# Editing a nanobody against a bacterial VapC toxin

The starting design was a nanobody that laid all three CDR loops against a VapC family toxin from a bacterial type II toxin-antitoxin system. Nothing was tested at the bench: all structures and effects on binding were computed.

Target sequence: MSLGLLLESHAALWRIAAPDRLSGPARRALAEPRTRLHVSVVTAWELEMKAARGKLPLPPTLWGRMVEAGITFLPVSMAHALLAARLPLHHRDPIDRMIVAQAMTEGLTLVTKDPAAVAYGLPVLW

Starting nanobody: QVQLQESGGGLVQAGGSLRLSCAVSGSTSNIILYDWYRQAPGKQRELVASLFEQGVTNYADSVKGRFTITRDNAKNTVYLQMNSLKPEDTAVYYCHAIKVIGSNKNNYNEYWGQGTQVTVSS

Numbering runs sequentially along each chain, without an antibody scheme. In CDR1, I32 and L33 covered target A79, L83 and R86. That arginine also formed a salt bridge with binder D35 and a hydrogen bond with framework Y37. In CDR2, F52, Q54, V56 and N58 spread over target L83, R86, L87, P88 and M104. CDR3 reached target S77, M78, A79, L82, T105 and E106.

## L33Y

Predicted binding was weaker with tyrosine at this CDR1 position. The leucine had rested against target L83 and R86, where a larger ring may not fit, but the mutant could not be placed reliably. The starting design remained the current lead.

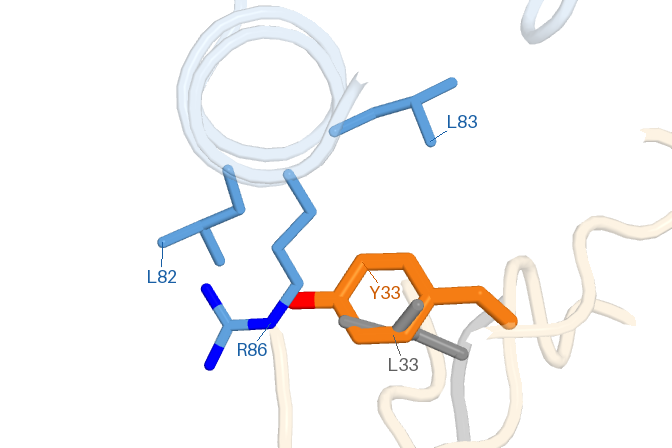
L33Y near target L82, L83 and R86, with the old side chain gray, the new one orange and target residues blue. Dashes in these pictures mark polar contacts in a single prediction; only those that persist from model to model count as bonds in the text.

## F52I

This CDR2 edit brought a predicted gain and was carried forward. Phenylalanine had touched target L83, R86, L87 and M104; isoleucine touched only L83 and L87. Binder I32 and L33 also lost contact with target L83, and Y37 lost its hydrogen bond to target R86. These losses do not explain the gain, although a smaller, branched side chain may sit more comfortably among the leucines.

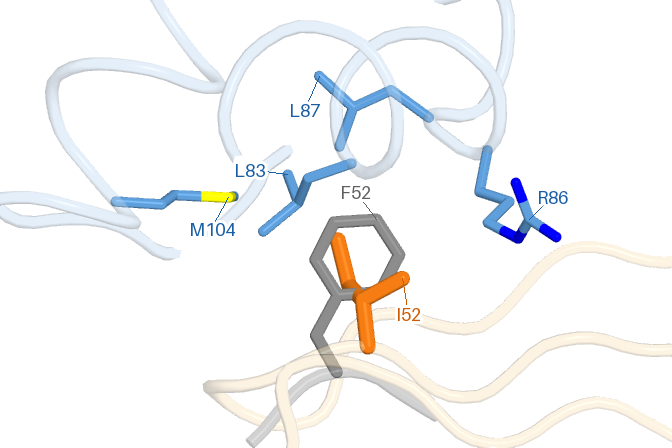
F52I beside target L83, R86, L87 and M104.

## L33Q/D35Y

The pair was predicted to be very damaging and was dropped. Both binder residues had engaged target R86, L33 through packing and D35 through its charge. No dependable pose emerged, but tyrosine cannot replace a salt bridge, and glutamine offers less nonpolar surface than leucine. Either could have mattered.

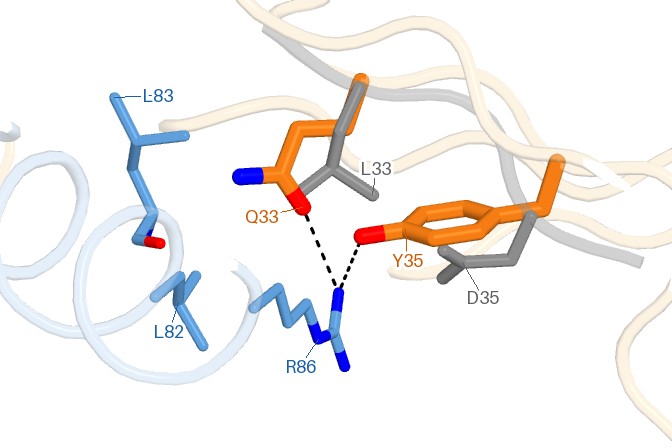
L33Q/D35Y with target L82, L83 and R86.

## I52F/N106D

By the model, this mutant was far less likely to bind than the current lead. It restored the less favored phenylalanine beside target L83 and L87. It also put a charge on binder position 106, whose asparagine had touched target S77 and hydrogen-bonded to the M78 backbone. Aspartate lacks asparagine's hydrogen-bond donor, a possible second cost, though the new contacts were uncertain.

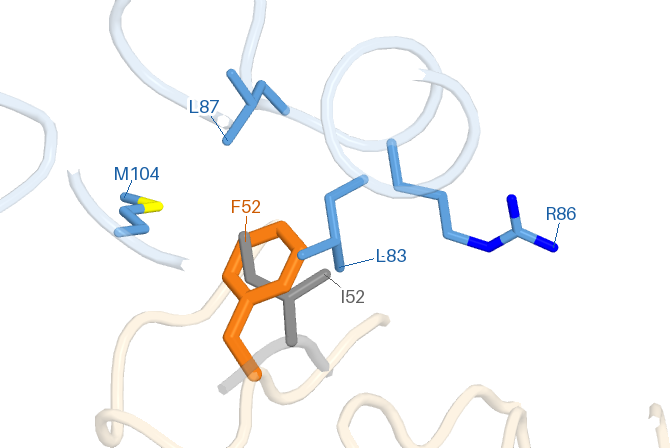
I52F among target L83, R86, L87 and M104.

## I32L/S50N/N106D

A large predicted loss followed, and none of the edits was kept. In the current lead, I32 lay against target A79 and S50 against target R86. Different branching at 32 or added bulk at 50 could disturb that fit, while N106D again risked the bond to target M78. The mutant had no trustworthy placement, and the effects could not be separated.

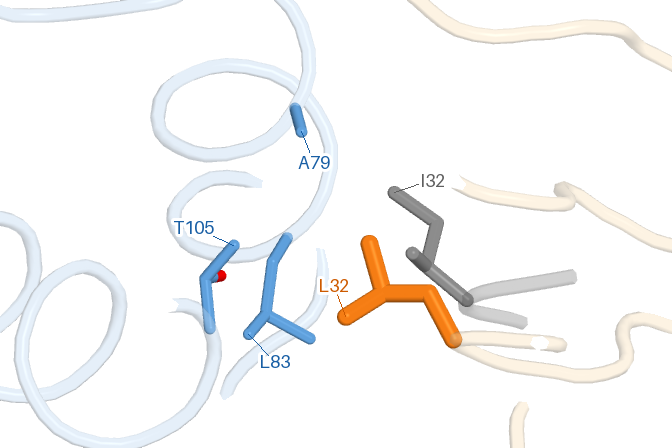
I32L near target A79, L83 and T105.

## L33D/I52W/N58F

Predicted binding became much weaker, so the current lead stood. With no reliable new pose, only the old contacts offered clues. Aspartate replaced a nonpolar contact with target R86, and tryptophan brought considerable bulk beside target L83 and L87. Phenylalanine could not reproduce the hydrogen bond from binder N58 to the target R86 backbone.

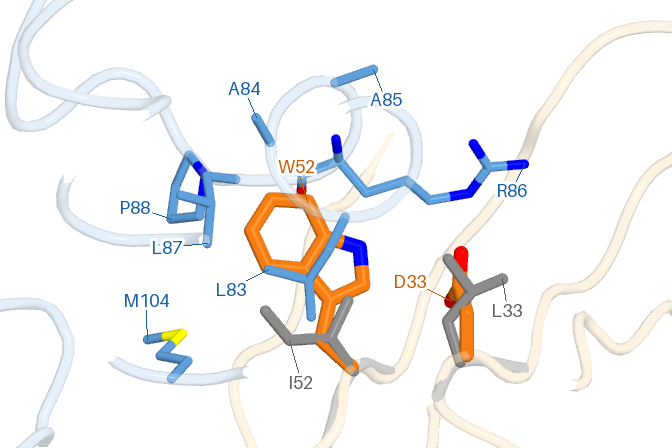
I52W and L33D laid onto the earlier design's pose, with target L83 through P88 and M104.

## Q54L/V100I

These edits were predicted to be advantageous, and both entered the current lead. Binder Q54 had touched target M104 and hydrogen-bonded to its backbone. Leucine gave up that bond but contacted both M104 and L122, suggesting that this patch suits a nonpolar partner. Position 100 stayed against target A79.

Elsewhere, binder I52 reached target R86, E53 reached target L83, and K105 added a main-chain hydrogen bond with target M78. Neither edit was tried alone, so the credit belongs to the pair.

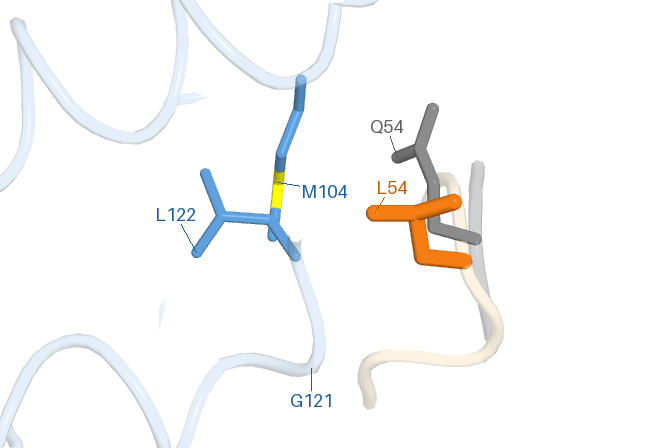
Q54L beside target M104, G121 and L122.

## K105D/N106S/Y108N

This CDR3 mutant suffered a large predicted loss and was discarded. Binder K105 had formed a salt bridge with target E106, which aspartate would be expected to repel. Serine might be too short to keep N106's bond to the target M78 backbone, and asparagine lacks the ring that Y108 laid on target M78 and L82. No credible pose was available to check these ideas.

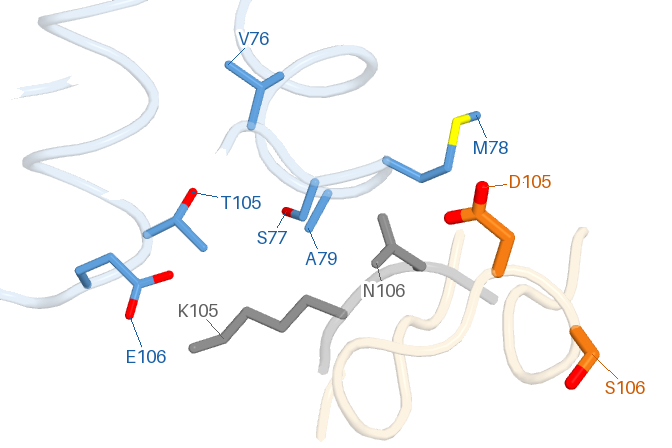
K105D and N106S laid onto the earlier design's pose, near target V76 through A79, T105 and E106.

## L33Y, revisited

On this background, tyrosine made predicted binding far weaker and was again left out. Binder L33 now contacted only target R86, and the mutant's placement was unresolved. Two losses from the same single edit suggest that the site accommodates a large aromatic side chain poorly.

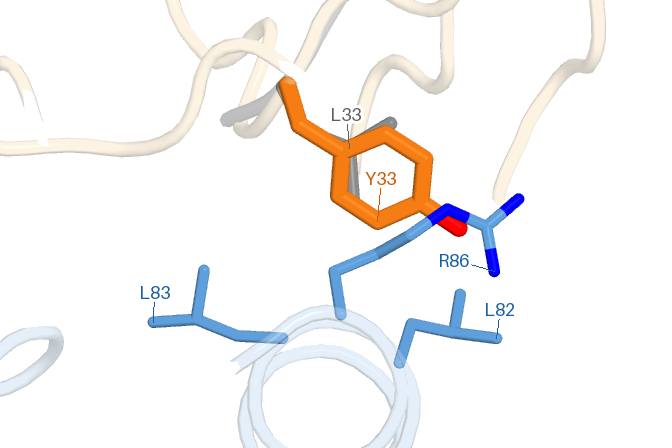
L33Y alongside target L82, L83 and R86.

## I100D

This single edit was predicted to be severely damaging, so isoleucine stayed. Binder I100 had covered target A79, whose methyl group offers a charge no partner. The new contacts were uncertain, but stripping water from a carboxylate there would probably be costly.

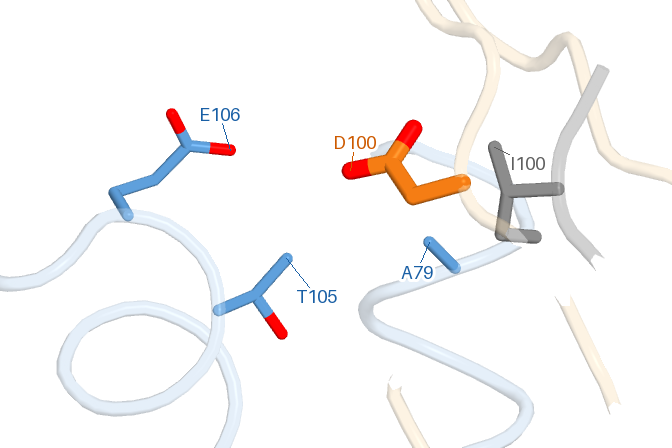
I100D near target A79, T105 and E106.

## N106Y/Y108F

The model made this mutant much less likely to bind, and it was set aside without a dependable pose. Tyrosine at 106 probably could not mimic asparagine's compact fit at target S77 and M78. Phenylalanine at 108 retained a ring for target M78 and L82 and looks milder, but the missing hydroxyl could also have mattered.

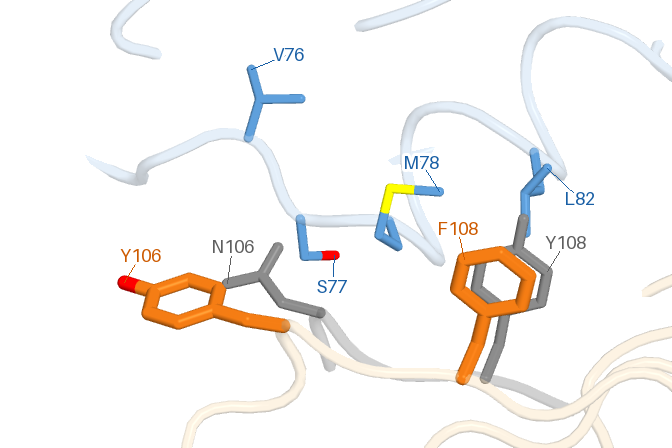
N106Y/Y108F with target V76, S77, M78 and L82.

## S50P/I100R

Predicted binding fell sharply, leaving the current lead unchanged. Proline could distort the strand that held binder S50 against target R86. Arginine put a charge beside target A79, as I100D had with the opposite sign. Both explanations are inferences, since the mutant could not be positioned with confidence.

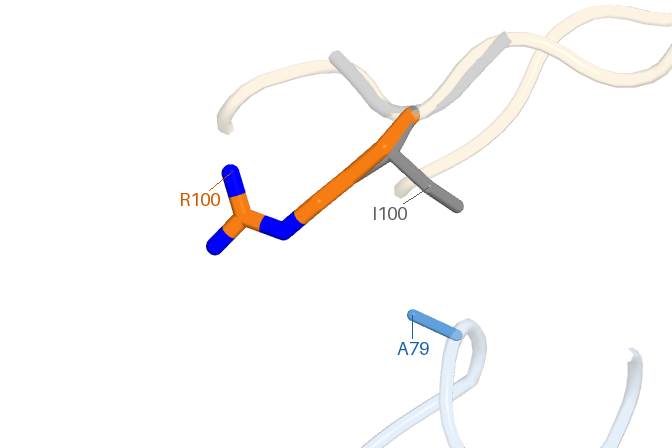
I100R laid onto the earlier design's pose beside target A79.

## L33I/N107T

Predicted binding was stronger, and this mutant became the current lead. Isoleucine at 33 kept the contact with target R86 and added L82, perhaps because branching nearer the backbone suited the helix surface. Binder position 107 had no consistent target contact before or after. The contacts point toward L33I, but an effect of N107T on loop shape cannot be excluded.

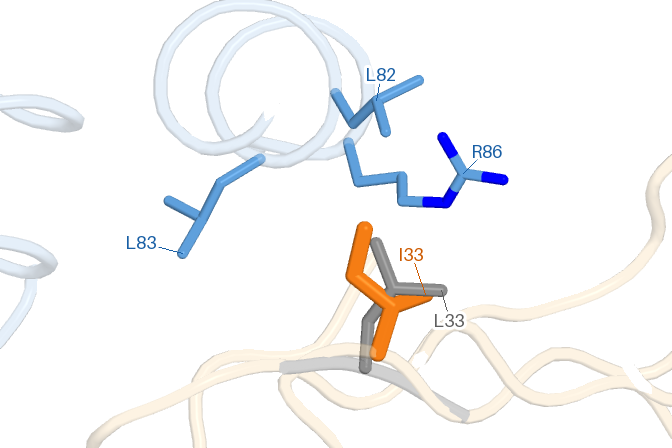
L33I beside target L82, L83 and R86.

## E53P/S103P/N104D

Together these edits gave a predicted gain and were retained. Their own contacts hardly changed: position 53 still met target L83, 103 made no lasting contact, and 104 only grazed target S77. Binder I32 and I33 gained contact with target L83, while K105 lost its main-chain bond with target M78 and its packing against A79. The prolines may have stiffened the loops favorably, but no edit was isolated.

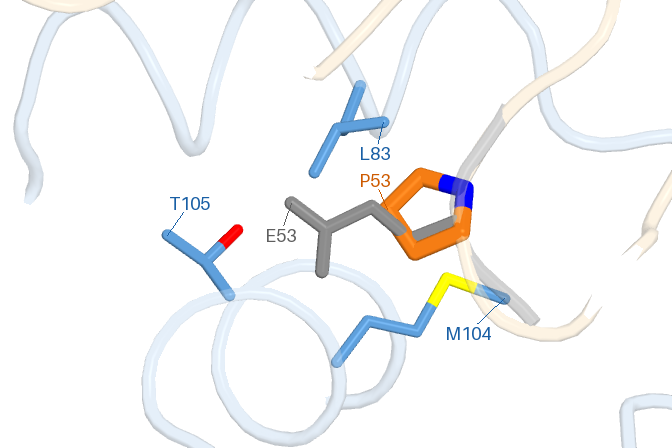
E53P near target L83, M104 and T105.

## I52F/V56I

The result was a large predicted loss, and neither edit survived. Binder I52 by now touched target L83, R86, L87 and M104, while V56 touched target P88 and M104. Enlarging both may have crowded the surface around M104. The mutant's pose was unreliable, but the outcome agreed with the earlier preference for isoleucine at 52.

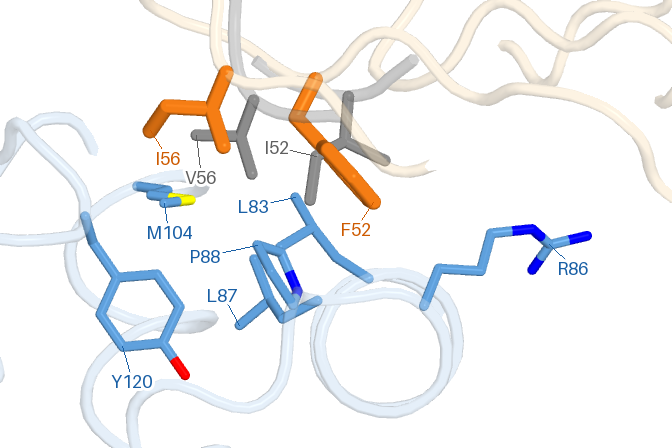
I52F/V56I with target L83, R86, L87, P88, M104 and Y120.

## I33V

Valine was predicted to be tolerated, with essentially no change, and the current lead kept isoleucine. The shorter side chain held on to target R86 but lost L82 and L83. Those extra contacts therefore seemed to contribute little, a reason for caution in crediting the earlier gain to contact with L82.

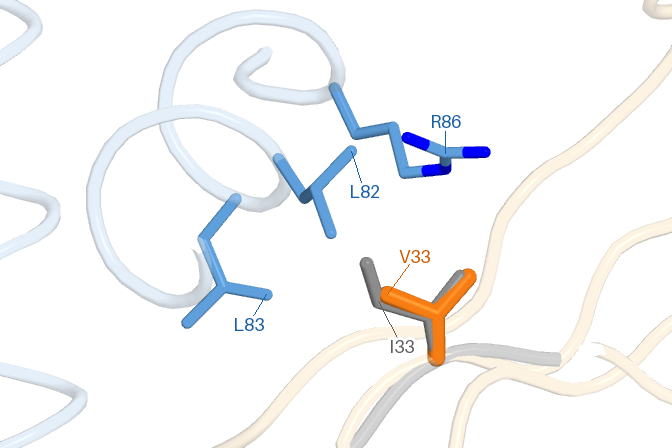
I33V next to target L82, L83 and R86.

## The final design and what the target wants

The best design carried L33I/F52I/E53P/Q54L/V100I/S103P/N104D/N107T. Its predicted binding was far stronger than that of the starting design, with moderate confidence in the modelled interface.

Final nanobody: QVQLQESGGGLVQAGGSLRLSCAVSGSTSNIIIYDWYRQAPGKQRELVASLIPLGVTNYADSVKGRFTITRDNAKNTVYLQMNSLKPEDTAVYYCHAIKIIGPDKNTYNEYWGQGTQVTVSS

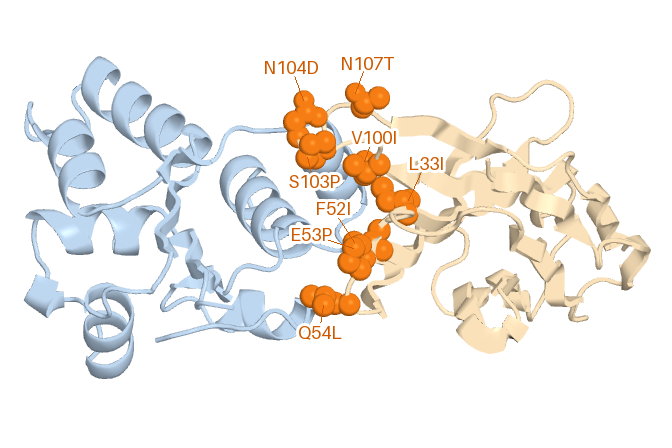
The final complex, with the target pale blue, the binder pale orange and side chains that differ from the start as orange spheres.

The predictions favor moderately sized aliphatic side chains over the target's nonpolar surface: binder I52 against L83, L87 and M104, L54 against M104 and L122, I100 against A79, and isoleucine or valine at 33 beside R86. The favored designs also kept a ring at 108 over target M78 and L82.

Around this packing, they preserved salt bridges from binder D35 to target R86 and from K105 to target E106, plus hydrogen bonds from N58 and N106 to the target backbone. These residues were only changed in combinations, so their individual importance remains inferred.

The predictions argue most directly against aromatic bulk at binder positions 33 and 52 and a negative charge at 100. More tentatively, they discourage a positive charge at 100 and replacing those salt-bridging residues or asparagines.